Our target is the ribonuclease VapC from a Thermoleophilaceae bacterium: MISPDTSVLIAGFVPTHPFHSRAARRLAAVRRDGRLVAHTLAETYAVLTAPGGPYRAGPEAVVDYLEQFLGRPPAALSGSAYADHVRRLSRLALVGGAVYDALIALTATDAGATLVSLDRRAARSYRACGVEAELLN

Our starting binder is a nanobody, numbered sequentially along its chain: QVQLVESGGGLVRPGGSLRLSCAASGSIDSIFVEGWYRQAPGKQRELVARILFGDAIDYADSVKGRFTISRDNAKNAVYLQMNSLKPEDTAVYYCNAWTMGGGLQEYWGQGTQVTVSS

In silico complex, binder last:
Amino acid sequence: MISPDTSVLIAGFVPTHPFHSRAARRLAAVRRDGRLVAHTLAETYAVLTAPGGPYRAGPEAVVDYLEQFLGRPPAALSGSAYADHVRRLSRLALVGGAVYDALIALTATDAGATLVSLDRRAARSYRACGVEAELLN
Amino acid sequence: QVQLVESGGGLVRPGGSLRLSCAASGSIDSIFVEGWYRQAPGKQRELVARILFGDAIDYADSVKGRFTISRDNAKNAVYLQMNSLKPEDTAVYYCNAWTMGGGLQEYWGQGTQVTVSS
């Protein structure tokens, strides 16, 4: 079971993206047997719709796009699991903005999903919390 | 949580060249878009060049073929090589970045002055 991060979802939405075709092929697999992390769902929507941002997509078009990948409910942490993972991050010395990538990775792992990514910077954060993502290159 | 510091501005004659640098520090792992904007006196700030997610590059029409944006991931720096400079390129140049993760955030440097004297 596969979970794409934000980098893959953006590339799949933007036809002119350098990695669009590669992302679209992997996202076809996500439609069949995949699951989004809830934070990734929100983050993708925010990045694509941001006023003044690089993409400025229509909100309804973004929702229609994301609905394709919601065959399973998005993976989310319970409040107690969220707290437990934050405590784990402190023991790993993961701080600042790296926390959010780490929580995405740990949520995908708890759901039994393999992360797929185009984002080498985020992959360093995933690895720091013990998660090896598939990089599409 | 990201700090951007520009350098390399100055005074140059028409036809000359300058290289601007933008050093990024802080929580830089979540940067997904970075680039350069400029603002001439009495005008609105405008895009010059931008590196989008996946290394797609976006240039303003007025600078295509003369300016080149690049990134050095080892130094966490973005560069703007400006060739064939014109008086119309005179402006304050700003480094810009967008981050994601804990929310979408936009960051700006303080700017560096570029003056092309006619």
């Amino acid at each position: 079971m596969i979970s794409p991060d934000t980098s893959v979802l953006i590339a799949g939405f933007v036809p002119t993206h350098p990695f669009h075709s590669r992302a679209a092929r992997r996202l076809a697999a996500v439609r069949r047997d995949g699951r989004l992390v809830a934070h990734t769902l929100a983050e993708t929507y925010a990045v694509l719709t941001a006023p003044g941002g690089p993409y400025r997509a229509g909100p309804e078009a973004v929702v229609d796009y994301l609905e394709q990948f919601l065959g399973r409910p998005p993976a989310a942490l319970s409040g107690s699991a969220y707290a437990d993972h934050v405590r784990r991050l402190s023991r790993l010395a993961l701080v600042g903005g790296a926390v959010y990538d780490a929580l995405i990775a740990l949520t995908a792992t708890d759901a039994g999903a393999t992360l797929v990514s185009l984002d080498r910077r985020a992959a360093r954060s995933y690895r720091a919390c013990g998660v090896e993502a598939e990089l599409l290159n | 949580q990201v700090q951007l510091v520009e350098s390399g501005g100055g005074l140059v004659r028409p036809g000359g060249s300058l290289r601007l640098s933008c050093a990024a520090s802080g929580s830089i792992d979540s940067i997904f878009v970075e680039g350069w904007y400029r603002q001439a006196p009495g005008k609105q700030r405008e895009l010059v060049a931008r590196i989008l997610f996946g290394d797609a590059i976006d240039y303003a029409d007025s600078v295509k073929g003369r300016f080149t944006i690049s990134r050095d991931n080892a130094k966490n720096a973005v560069y703007l090589q400006m060739n064939s400079l014109k008086p119309e390129d005179t402006a304050v140049y700003y480094c810009n970045a967008w981050t994601m993760g804990g929310g979408l955030q936009e960051y700006w440097g303080q700017g560096t002055q570029v003056t092309v004297s006619s």

The site combines helices and loops. On the target, Glu43, Asp101 and Asp119 form an acidic cluster, Arg121 and Arg124 supply positive charge, and Ile10, Val47, Ala50 and Pro54 offer nonpolar surface. Every structure and binding effect here is inferred by computation, not observed. We compare each variant with the parent, meaning the best design so far.

## Variant 1: positions 31 and 53

Assuming the binder acquires Ile31Val in CDR1 and Phe53Leu in CDR2, the predicted complex is far less stable. In the parent, Ile31 makes a backbone hydrogen bond to the target's Arg121, while Phe53 rests against its Ser7, Ile10 and Asp119. The variant has no reliable pose. Shrinking both side chains may loosen the fit, but we cannot single out either.

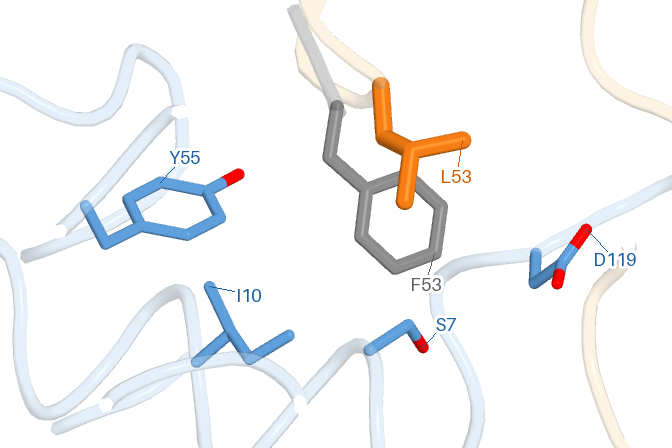
Phe53Leu, overlaid on the parent's pose near Ser7, Ile10, Tyr55 and Asp119, with the old side chain gray, the new one orange and target residues blue. Dashes in these pictures mark polar contacts in a single prediction; the text follows the consensus of the predictions, so the two can differ.

## Variant 2: positions 54 and 102

Introduce Gly54Pro in CDR2 and Gly102Asp in CDR3, and you get a predicted decline in binding. The first glycine only grazes the target's His17 and Phe19, the second its Tyr100. Again the placement becomes uncertain. Proline restricts the backbone, and aspartate brings negative charge toward an acidic region, so either could be responsible.

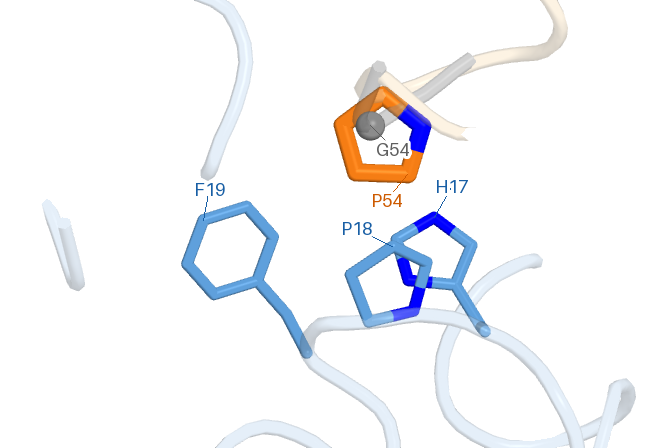
Gly54Pro, overlaid on the parent's pose beside the target's His17, Pro18 and Phe19.

## Variant 3: position 101

With Gly101Tyr in place, predicted binding falls sharply. The binder's Gly101 hydrogen-bonds through its backbone to the target's His39 and Glu43. With tyrosine, no dependable pose emerges, perhaps because such a close backbone approach leaves little room for a side chain.

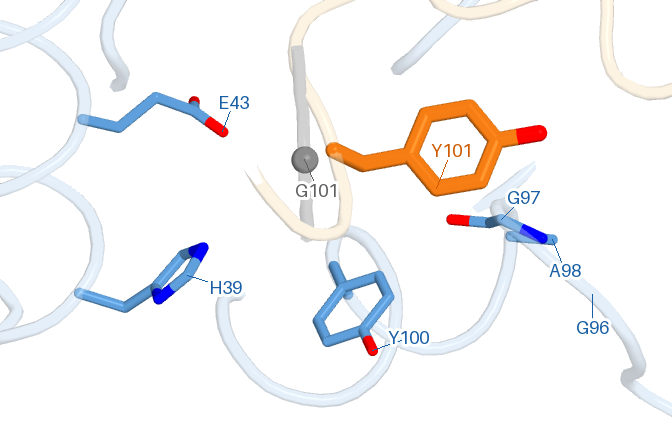
Gly101Tyr, overlaid on the parent's pose near the target's His39, Glu43, Gly97 and Tyr100.

## Variant 4: position 104

For the binder carrying Leu104Val in CDR3, modelled association is on par with the parent. Leucine lies against the target's Val47 and Ala50, and valine keeps both and adds Ala46. Meanwhile, the binder's Trp98 picks up the target's Pro54 as Leu52 lets go of it. Either aliphatic residue seems to suit this nonpolar patch, and we keep the starting design.

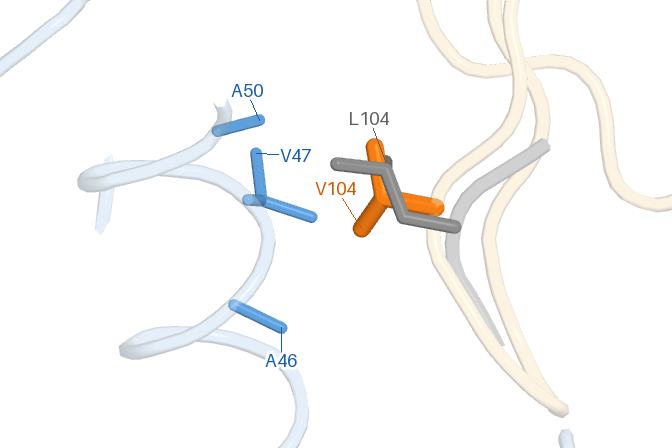
Leu104Val beside the target's Ala46, Val47 and Ala50.

## Variant 5: position 33

If Val33Ala is made in CDR1, the binder is predicted to bind far better. Valine leans on the target's Pro54, whereas alanine has no lasting contact. But look at the neighbors: the binder's Phe32 now reaches Pro54 and its Leu52 reaches the target's Tyr55, although Phe53 loses Asp119. Removing bulk may let the surrounding side chains settle onto this target loop. This variant becomes the parent.

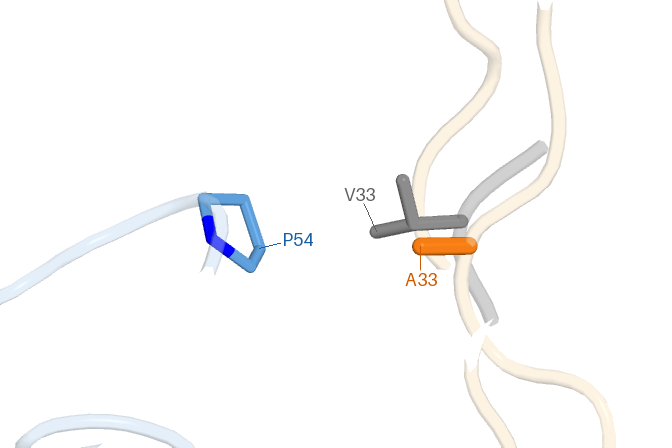
Val33Ala next to the target's Pro54.

## Variant 6: position 101

Were the binder to take on Gly101His, the expected result would be a loss of binding. Histidine hydrogen-bonds to the target's Glu43 and Asp101 and lies against its Gly97 and Tyr100. That sounds attractive, but glycine's backbone bonds to His39 and Glu43 are gone, and the side chain apparently cannot make up for them.

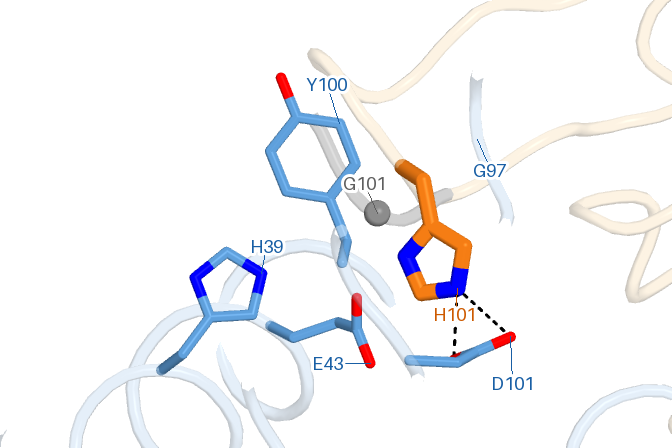
Gly101His among the target's His39, Glu43, Gly97, Tyr100 and Asp101.

## Variant 7: position 28

Assuming the binder acquires Ile28Thr in CDR1, the modelled complex is about as stable as before. Both residues merely brush the target's Arg121, so this position probably contributes little. The binder's Phe53 regains the target's Asp119 without evident benefit, and the parent stays.

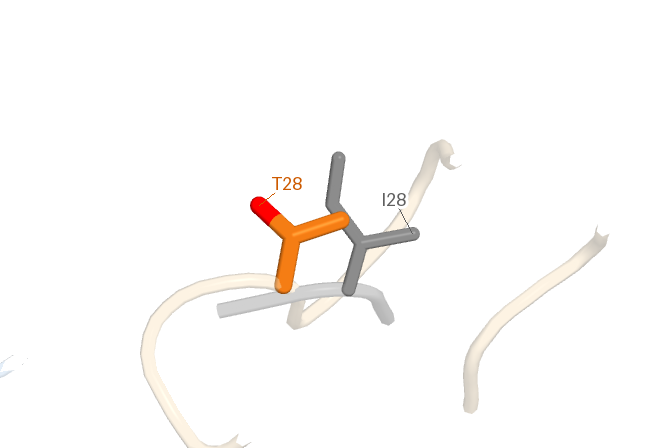
Ile28Thr, with no target residue near enough to be drawn.

## Variant 8: positions 28 and 100

Introduce Ile28Thr together with Met100Arg in CDR3, and you get a predicted improvement in binding. Methionine sits against the target's Thr6, Glu43 and Val47. Arginine stays against Glu43 and forms salt bridges with Glu43, Asp101 and Asp119, giving the acidic cluster a complementary charge. The binder's Asp29 and Arg71 also settle against the target's Arg121.

Threonine remains peripheral and made no difference alone, so arginine is the likely source of the gain. We carry both mutations forward.

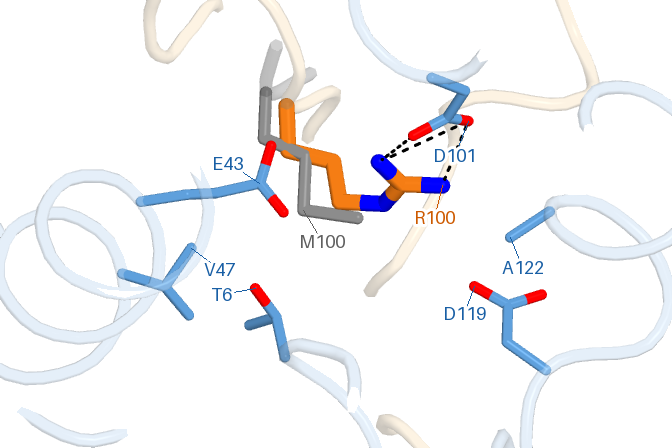
Met100Arg with the target's Glu43, Asp101 and Asp119, alongside Thr6 and Val47.

## Variant 9: position 29

With Asp29Phe in CDR1, computed binding falls. Aspartate lies against the target's Arg121 and Arg124 and forms a salt bridge with the latter. Phenylalanine touches the target's Gly97 and Ala98 instead. Packing on those small residues seems a poor trade for a charge pair.

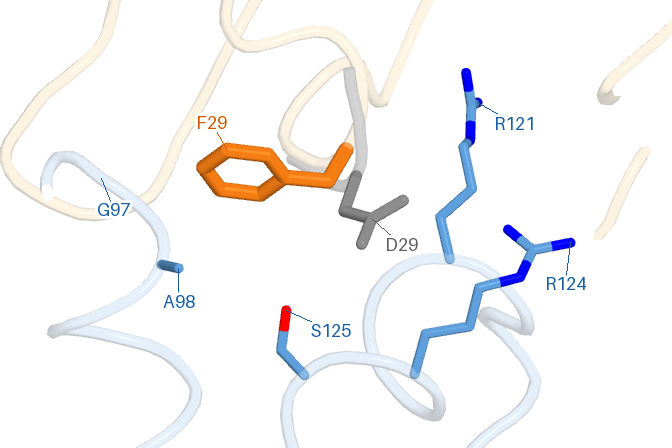
Asp29Phe with the target's Gly97, Ala98, Arg121 and Arg124.

## Variant 10: position 104

For the binder carrying Leu104Tyr, predicted association is strongly disfavored relative to the parent. Tyrosine keeps leucine's contacts with the target's Val47 and Ala50 but loses Ala46. The effects spread: the binder's Gly101 loses its bond to His39, Leu52 leaves Tyr55, and Asp29 stops packing against Arg121. A patch that accepts leucine or valine may be too tight for a large ring.

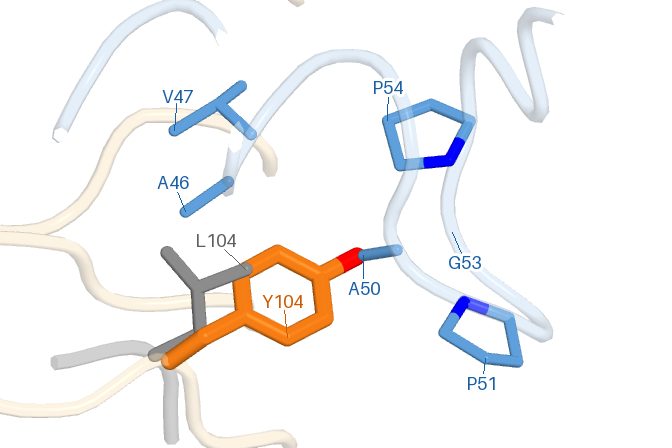
Leu104Tyr near the target's Ala46, Val47, Ala50 and Pro54.

## Variant 11: position 33

If Ala33Asp is made, the binder is expected to bind far worse. Alanine hardly reaches the target's Pro54, while aspartate presses against it. The binder's Phe53 gains the target's Val47, but Leu52 loses Tyr55, a contact also missing with valine here. Renewed crowding is a plausible cause, compounded by putting a charge against a nonpolar ring.

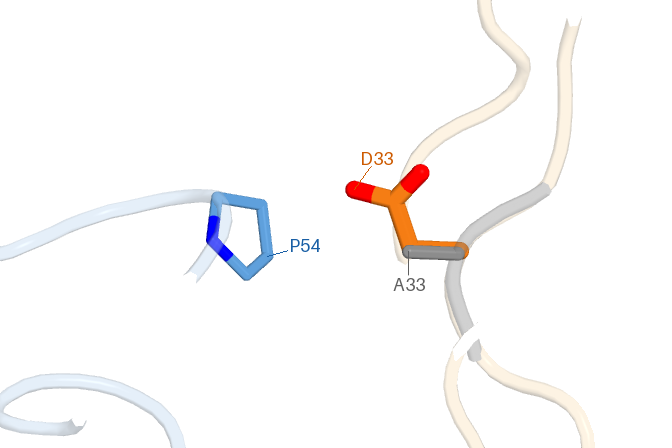
Ala33Asp next to the target's Pro54.

## Variant 12: positions 54 and 100

Were the binder to take on Gly54Asn and Arg100Lys, the predicted result would be weaker binding. Lysine preserves arginine's salt bridges. Asparagine, like glycine, only skims the target, though now near Asp119, Arg120 and Arg121. The binder's Asp55 gains the target's Phe19, but Phe53 loses its backbone bond to His17. A disturbed CDR2 could explain the decline, yet we cannot rule out lysine.

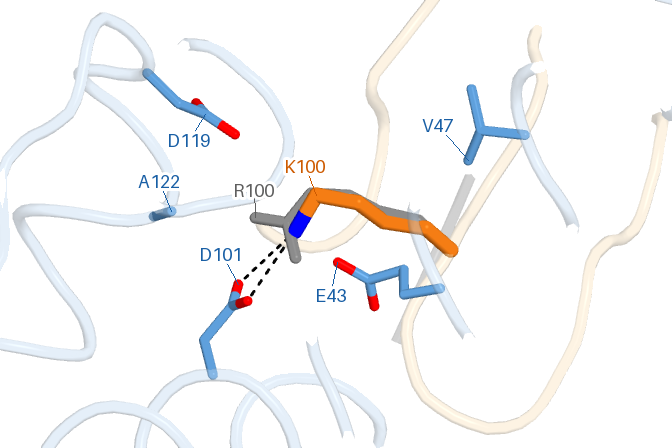
Arg100Lys with the target's Glu43, Asp101 and Asp119.

## Variant 13: position 32

Assuming the binder acquires Phe32Tyr in CDR1, the computed complex is less stable. Both rings lie against the target's Val47 and Pro54, so the contacts do not explain the difference. Possibly the added hydroxyl is costly to bury in these nonpolar surroundings.

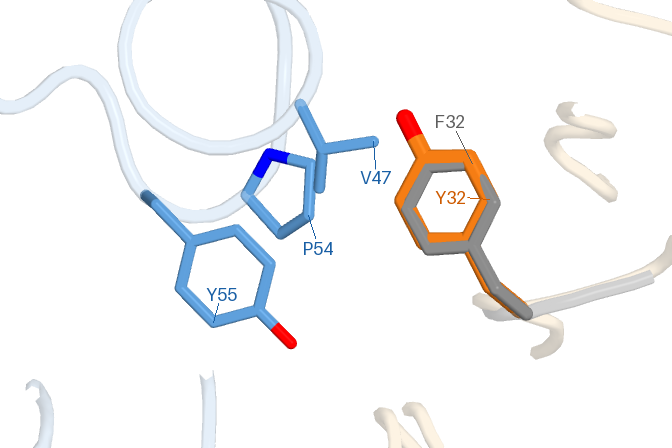
Phe32Tyr beside the target's Val47, Pro54 and Tyr55.

## Variant 14: positions 100 and 101

Introduce Arg100His and Gly101Thr, and you get a steep decline in predicted binding. Histidine touches the target's Val47 and hydrogen-bonds to Glu43, but being shorter and mostly uncharged, it makes none of arginine's salt bridges. Threonine touches the target's Tyr100 and lacks glycine's backbone bonds. Both losses may matter, and we cannot separate them.

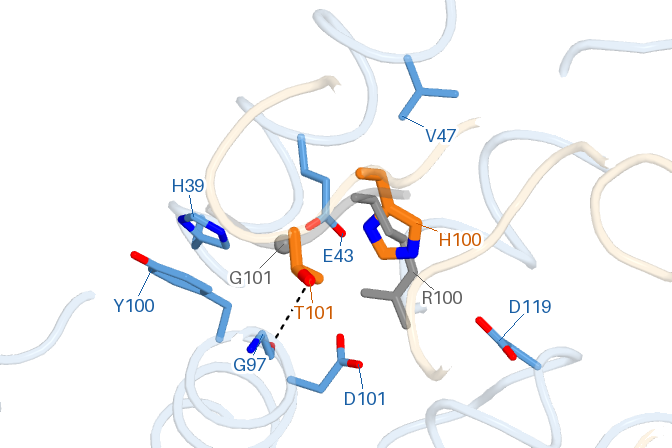
Arg100His and Gly101Thr near the target's His39, Glu43, Tyr100, Asp101 and Asp119.

## Variant 15: position 53

With Phe53Ile in place, predicted binding rises. Isoleucine keeps the contacts with the target's Ser7 and Ile10 and the backbone bond to His17, while exchanging Thr6 for Asp119. Phenylalanine has also reached Asp119 before, so that contact is an incomplete explanation. The compact, branched side chain may simply fit better. Leucine, remember, came only with another mutation on an earlier parent. Isoleucine is carried forward.

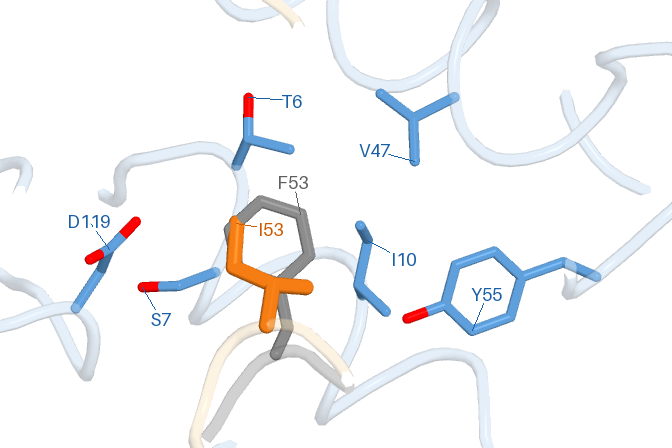
Phe53Ile among the target's Thr6, Ser7, Ile10 and Asp119.

## Variant 16: positions 101 and 104

For the binder carrying Gly101Arg and Leu104Val, modelled association is disfavored relative to the parent. The new arginine forms a salt bridge with the target's Asp101 and a hydrogen bond with Ser125. However, glycine's backbone bonds disappear, and the binder's Arg100 loses its bridge to Asp119. Valine keeps leucine's contacts and was neutral earlier, which points to position 101 as the likelier cause.

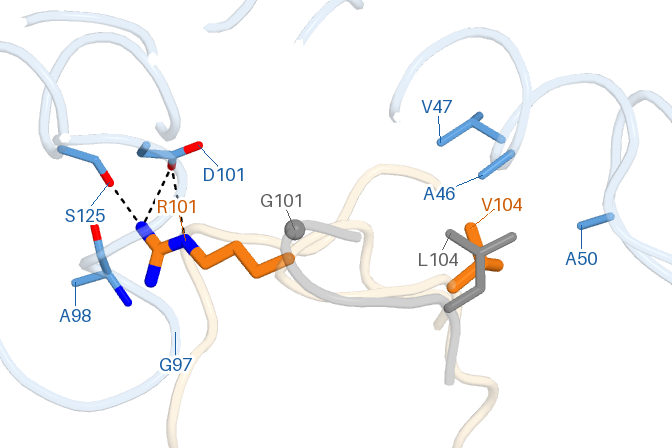
Gly101Arg and Leu104Val with the target's Ala46, Val47, Ala50, Asp101 and Ser125.

## Variant 17: positions 27 and 101

If Ser27His in CDR1 and Gly101Met are made, the binder is predicted to bind worse. Serine scarcely meets the target's Gly97, while histidine rests on Gly96 and Gly97. The binder's Asp29 also gains a hydrogen bond to Ser125, and Phe32 reaches Tyr55. Methionine touches the target's Tyr100, again without glycine's backbone bonds. That loss fits the pattern at position 101, though histidine's share is unknown.

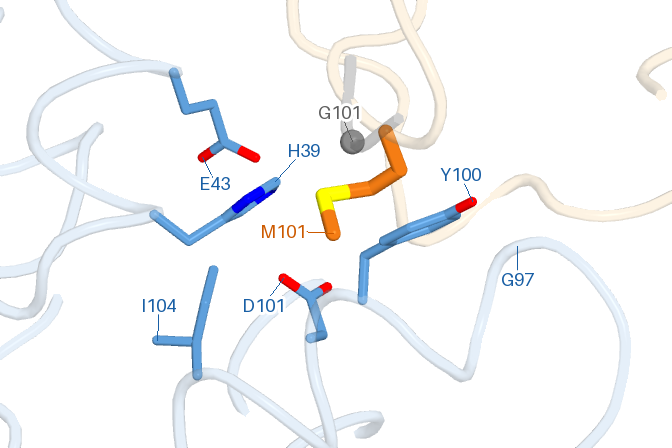
Gly101Met near the target's His39, Glu43, Gly97, Tyr100 and Asp101.

## What the target wants

The best design overall is variant 15, which carries Ile28Thr, Val33Ala, Phe53Ile and Met100Arg. It has a confidently modelled interface and is predicted to bind far better than the starting nanobody.

Here is its sequence: QVQLVESGGGLVRPGGSLRLSCAASGSTDSIFAEGWYRQAPGKQRELVARILIGDAIDYADSVKGRFTISRDNAKNAVYLQMNSLKPEDTAVYYCNAWTRGGGLQEYWGQGTQVTVSS

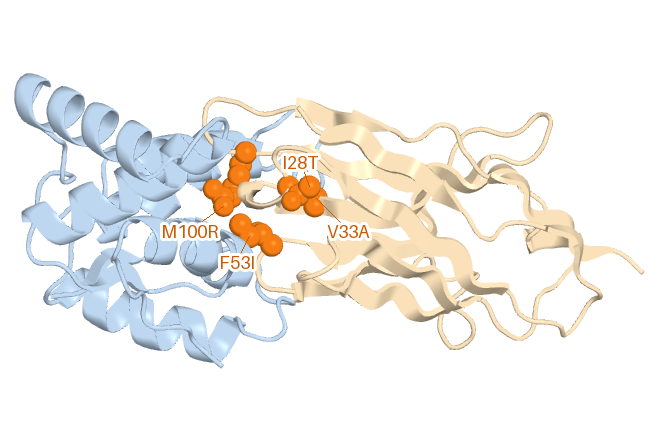
The whole final complex, with the target pale blue, the binder pale orange and the side chains that differ from the start as orange spheres.

The predictions favor a long, positive side chain at binder position 100, with arginine the best supported, to meet the target's Glu43, Asp101 and Asp119. Beside it they favor glycine at 101, whose backbone bonds to His39 and Glu43. On the target's basic side, they favor the binder's Asp29 against Arg124. The binder's Glu34 and the backbone of Ile31 engage Arg121, though neither is tested alone.

On the nonpolar surfaces, the predictions favor a close fit over bulk. That means phenylalanine at binder position 32 against Val47 and Pro54, alanine at 33 to leave room, isoleucine at 53 against Ser7 and Ile10, and leucine or valine at 104 against the helix bearing Val47 and Ala50.

They argue against any of the side chains tried at 101, tyrosine at 32 or 104, bulk or negative charge at 33, and trading away the salt bridge at 29. Replacing the binder's Gly54 also looks risky, although that evidence comes only from paired mutations.